Mutations in a minibinder against a DUF7448 domain-containing protein

Target sequence: MEINKQDFEKVKDLLLYKKVIEWKEDYIILEDGTKVEVYCSDHDCCAWADGTFKNVELDAAITNVEYKVVKDNEWNEGRDTRESEAVLTLLHNQNVIAQNMVEADGGNGGYYYSVASLRIGNFELPILNA

Starting binder: ETEEERRRRVIRKSKEAMQEYIGRILEEKPSEKAREIYEFVKGMSEDEMARLFDDPDFEHAIVARAR

All structures and outcomes here were predicted computationally; no binding was measured.

Step 1. K13L/F53T/E59Y replaced Lys13, which lay against target Trp48 and formed a salt bridge with Asp50, and Phe53 and Glu59, both touching target Asn108. With these mutations, the binder was predicted to grip the target far worse. No reliable pose emerged. Leucine cannot pair with Asp50, one possible cause.

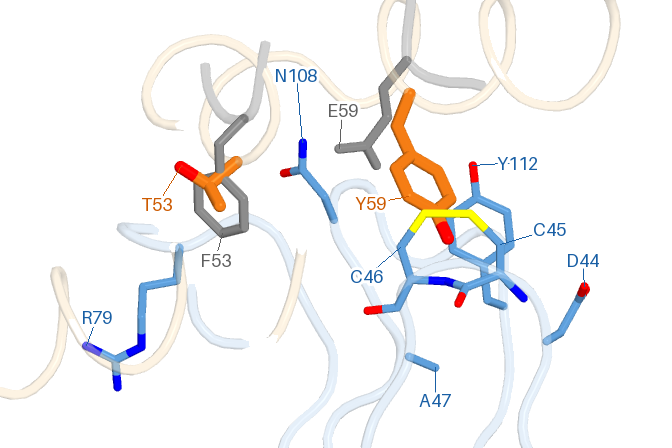
E59Y and F53T overlaid on the earlier pose near target Cys45, Arg79 and Asn108, with old side chains gray, new ones orange and target residues blue. Dashes in these pictures mark polar contacts in a single prediction; only those that persist from model to model count as bonds in the text.

Step 2. M18W/E20S/Y21L changed helix 1, where Met18 contacted target Cys45 and Cys46, Glu20 hydrogen-bonded to His43, and Tyr21 to Asp44. The variant was expected to bind far worse. Trp18 still met both cysteines, but without the backbone hydrogen bond to Cys45. Ser20 and Leu21 also lost their hydrogen bonds, plausibly loosening this edge.

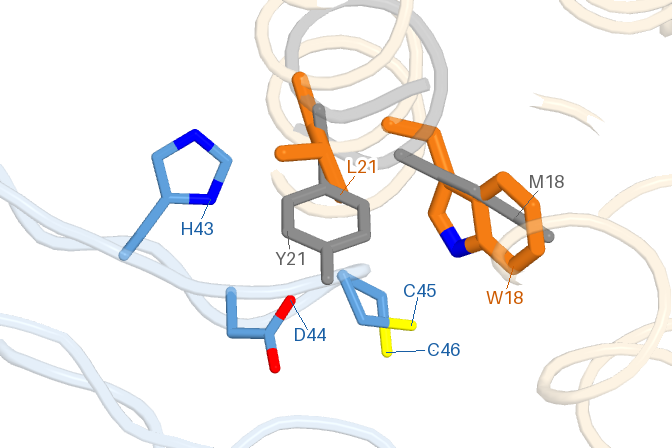
Y21L and M18W beside target His43, Asp44, Cys45 and Cys46.

Step 3. E20Q/Y21Q/R24H altered the residues hydrogen-bonding to target His43 (Glu20, Arg24) and Asp44 (Tyr21). With these in place, predicted binding was weaker than for the running best. Gln21 bonded to the target's Cys45 backbone, but Gln20 only grazed His43, His24 lost contact, and Met18 left Cys45. Histidine may lack arginine's reach here.

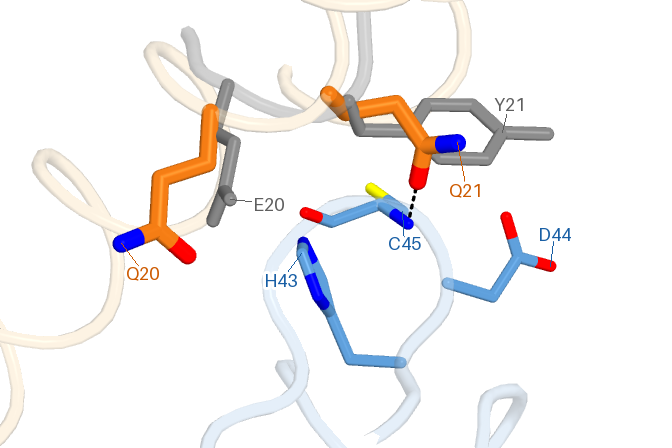
Y21Q and E20Q near target His43, Asp44 and Cys45.

Step 4. V10A/L52F/E59F replaced Val10, against target Arg79; Leu52, without steady contact; and Glu59, against target Asn108. The modelled grip was about the same, and the mutations were dropped. Phe59 spread across target Cys45, Cys46 and Asn108, while Ala10 and Phe52 only skimmed the surface. Gains and losses may have cancelled.

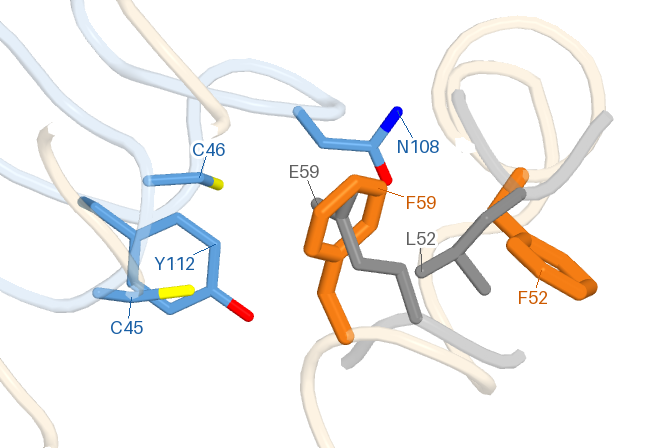
E59F and L52F near target Cys45, Cys46, Asn108 and Tyr112.

Step 5. K33E/R51V changed positions in helices 2 and 3 that had no steady target contact. The variant was predicted to bind better and became the running best. Neither new residue engaged the target, so contacts did not explain the gain.

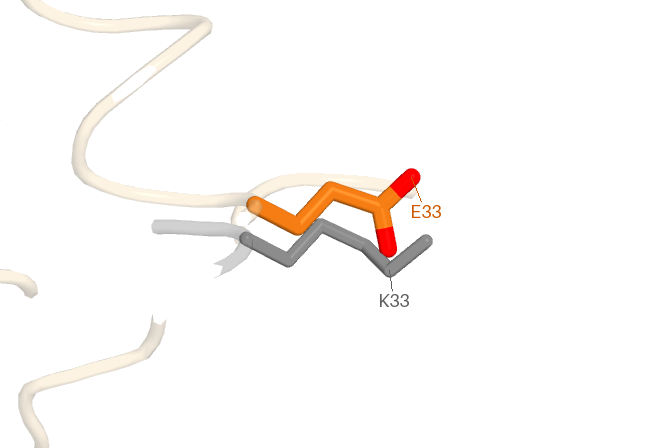
K33E, with no target residue close enough to draw.

Step 6. R9L/R67E replaced Arg9 and the terminal Arg67, salt-bridged to target Glu103 and Asp44 respectively. Computed binding was weaker than for the running best. Both new residues lost contact, and binder Arg6 lost its bridge to target Glu85. Removing positive charge probably suited these acidic sites poorly.

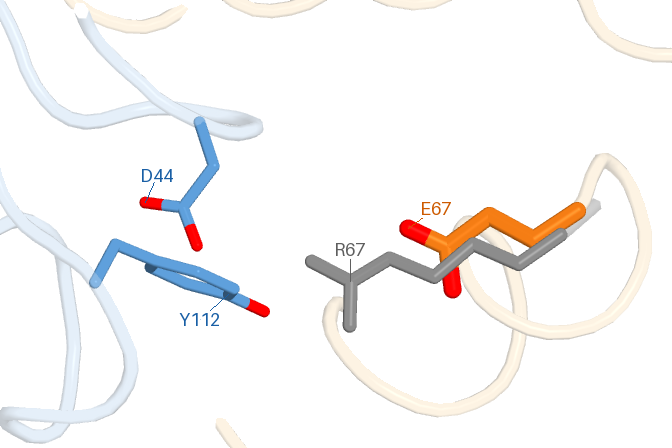
R67E near target Asp44 and Tyr112.

Step 7. S14T/V63A changed Ser14, hydrogen-bonded to target Trp48, and Val63, resting on target Cys45. This binder was predicted to grip worse. Ala63 still met Cys45, but Thr14 only brushed Cys46 and Trp48. Binder Met18 lost its backbone bond and Pro56 left target Asn108 and Gly109, suggesting a shifted fit.

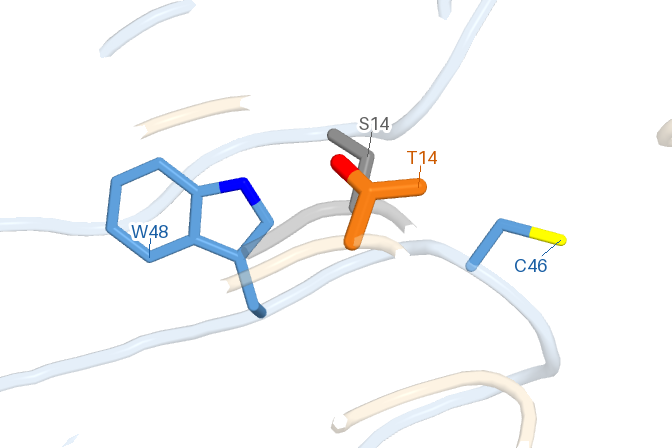
S14T beside target Cys46 and Trp48.

Step 8. S14T/M49Y/V63A repeated those mutations and also replaced Met49, a helix 3 residue without steady target contact. The variant was expected to bind better, and all three were carried forward. Thr14 now nestled against target Cys46 and hydrogen-bonded to Trp48, while binder Phe53 reached target Arg79 and Tyr21 lost its bond to Asp44. Comparison with step 7 credited M49Y in this background. Since Tyr49 scarcely reached Cys46, it may have helped by repositioning its neighbours.

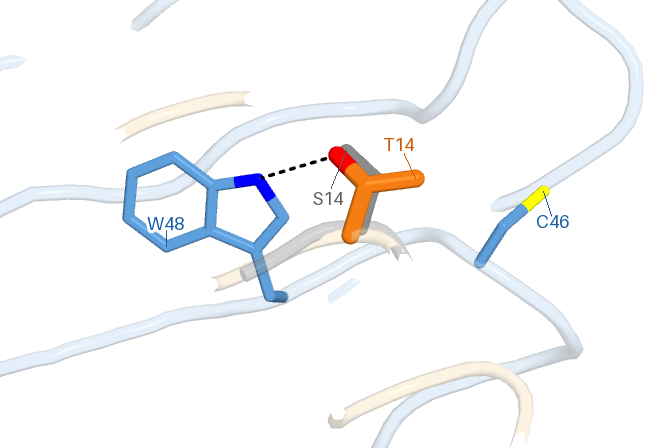
S14T, from the variant with M49Y, beside target Cys46 and Trp48.

Step 9. R9W/Y21V replaced Arg9, paired with target Glu103, and Tyr21, lying on target Cys45. With these in place, predicted binding was far weaker than for the running best. The complex could not be placed reliably. Tryptophan cannot form the salt bridge, though the two mutations' effects were not separable.

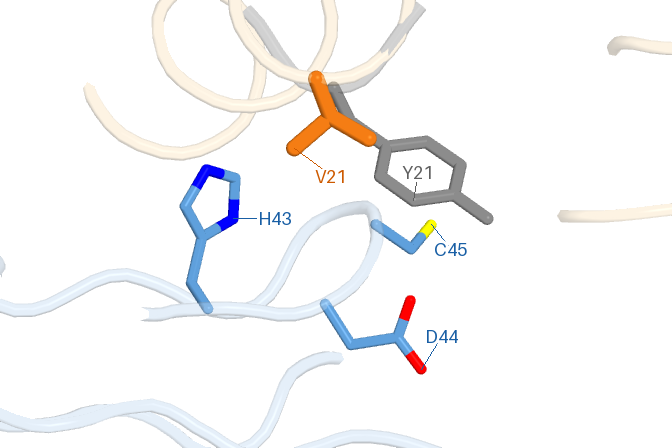
Y21V overlaid on the earlier pose near target His43, Asp44 and Cys45.

Step 10. A17G/R24K changed Ala17, against target Cys46, and Arg24, hydrogen-bonded to the side chain and backbone of target His43. The modelled grip was far worse. Gly17 made a backbone bond to His43, but Lys24 lost contact and Thr14 lost its bond to target Trp48. Glycine may have destabilized helix 1, and lysine's charge may not substitute for arginine's branched hydrogen-bonding group.

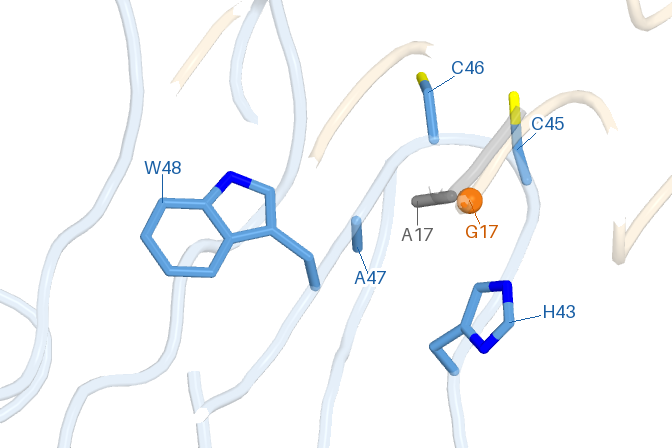
A17G near target His43, Cys46 and Trp48.

Step 11. K13R/A63L/R67E altered Lys13, at target Trp48 and Asp50; Ala63, at Cys45; and Arg67, paired with Asp44. The variant was predicted to bind far worse. Arg13 kept lysine's contacts and added a bond to the target's Ala49 backbone, and Leu63 still met Cys45. Glu67 lost contact, as in step 6, making charge reversal a suspect, though added bulk could also have mattered.

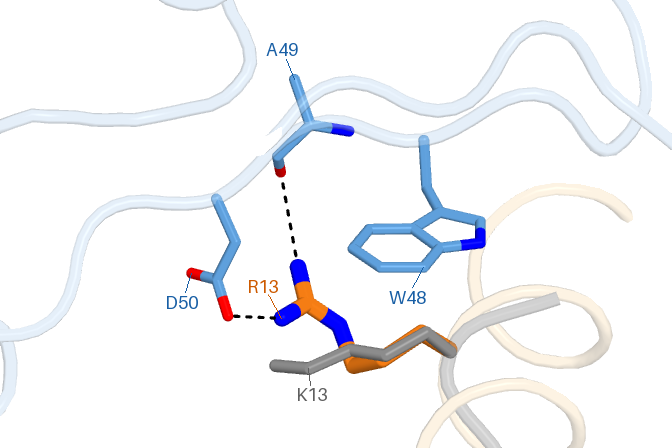
K13R beside target Trp48, Ala49 and Asp50.

Step 12. A17M/Y21V replaced Ala17 and Tyr21, which touched target Cys46 and Cys45 respectively. Computed binding was about the same as for the running best, which was retained. Met17 extended across target His43, Cys46 and Trp48, and Val21 stayed on Cys45. Lost hydrogen bonds from binder Thr14 and Arg24 may have offset the extra packing. Valine's tolerance here pointed toward R9W in step 9, unless Met17 compensated.

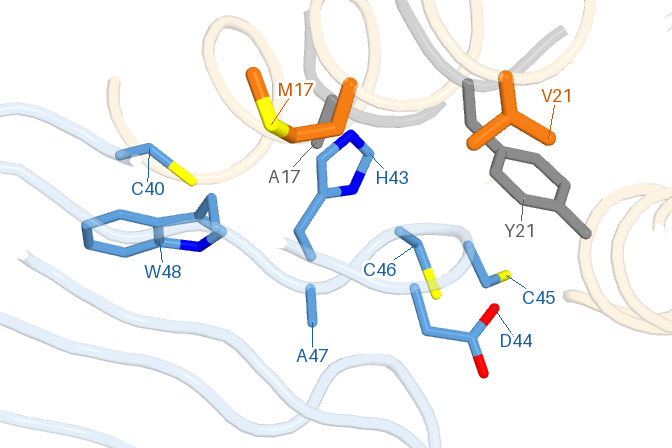
A17M and Y21V near target His43, Cys45, Cys46 and Trp48.

Step 13. F53Q/A63F changed Phe53, against target Arg79 and Asn108 and backbone-bonded to the latter, and Ala63, on target Cys45. This binder was predicted to grip far worse. Gln53 hardly reached Asn108. Phe63 added target Tyr112, but binder Pro56 and Glu59 lost contacts. Losing one ring and adding another may have unseated helices 3 and 4.

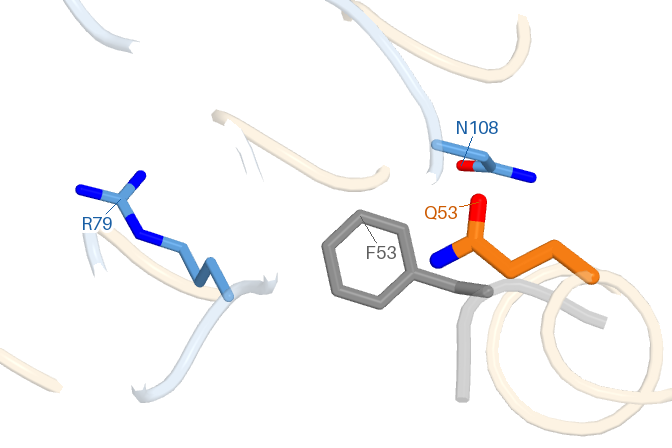
F53Q near target Arg79 and Asn108.

Step 14. K13A/A63D replaced Lys13, at target Trp48 and Asp50, and Ala63, at target Cys45. The variant was expected to bind far worse. As in step 1, which also removed Lys13's charge, no dependable pose resulted. An aspartate near target Cys45 and the acidic Asp44 may have added a penalty.

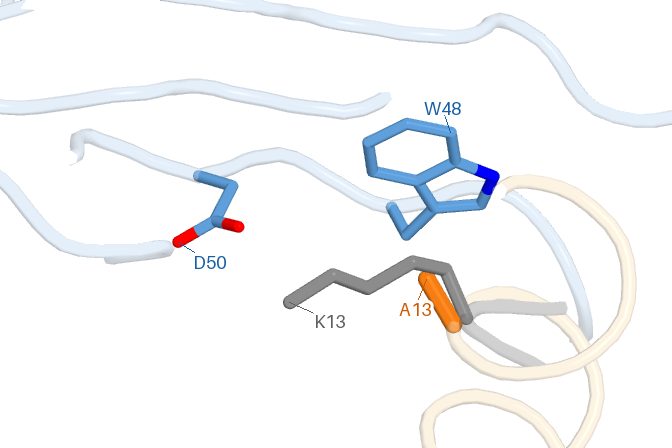
K13A overlaid on the earlier pose beside target Trp48 and Asp50.

Step 15. V10R/T14A/A17D changed the helix 1 residues covering target Trp48 (Val10, Thr14) and Cys46 (Thr14, Ala17). Predicted binding was far weaker than for the running best. Ala14 and Asp17 lost contact. Arg10 bonded to the target's Arg79 backbone but sat near its positive charge, and binder Arg6 and Arg9 lost salt bridges. Charges probably fitted this largely nonpolar patch badly.

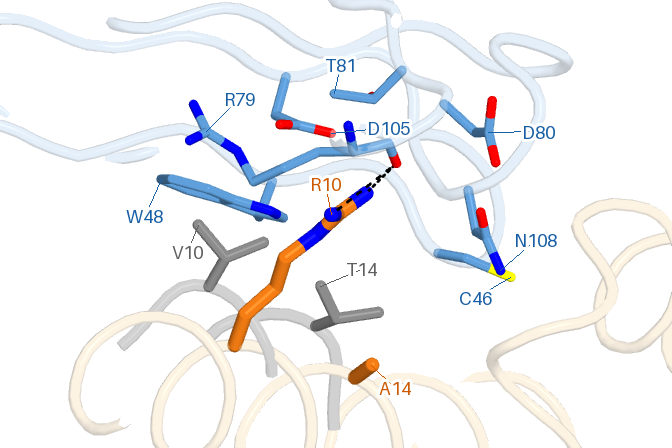
V10R and T14A near target Cys46, Trp48 and Arg79.

Step 16. E20A/F58L replaced Glu20, hydrogen-bonded to target His43, and Phe58, a helix 4 residue without steady target contact. The modelled grip was better, and both mutations were kept. Ala20 only grazed His43 and Leu58 stayed clear of the target, but binder Arg24 now also rested against His43. Alanine may have made room or steadied the helix, though neither mutation was isolated.

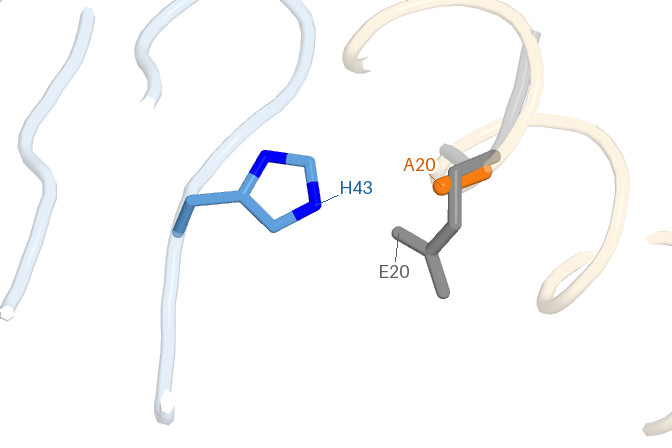
E20A beside target His43.

The best design overall carried S14T/E20A/K33E/M49Y/R51V/F58L/V63A. It was predicted to bind far better than the starting binder, with a confidently modelled interface.

Final binder: ETEEERRRRVIRKTKEAMQAYIGRILEEKPSEEAREIYEFVKGMSEDEYAVLFDDPDLEHAIAARAR

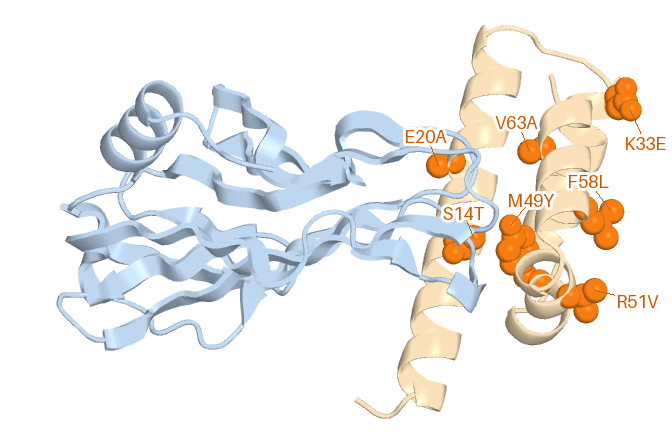
The final complex, with the target pale blue, the binder pale orange and side chains that differ from the start as orange spheres.

The predictions favored positive side chains on helix 1 facing the target's acids: Arg6 at Glu83, Glu85 and Glu103, Arg9 at Glu103, and Lys13 at Asp50, with its stem against Trp48. They favored uncharged packing over target Cys45, Cys46 and Trp48 from Val10, Thr14, Ala17, Met18, Tyr21 and Ala63. Hydrogen bonds joined binder Thr14 to Trp48, the Met18 backbone to Cys45, and Arg24 to His43.

On the binder's other helices, the favored design placed aromatic Phe53 against target Arg79 and Asn108, Pro56 against Asn108 and Gly109, and Asp57 and His60 within hydrogen-bonding reach of Tyr111 and Tyr112. Tyr49 helped despite minimal contact.

The predictions disfavored variants that removed positive charge at binder positions 9, 13 or 67, replaced Arg24 or Phe53, charged positions 10 and 17, or put a bulky or acidic residue at 63. Because these mutations came in combinations, each individual preference remains an inference.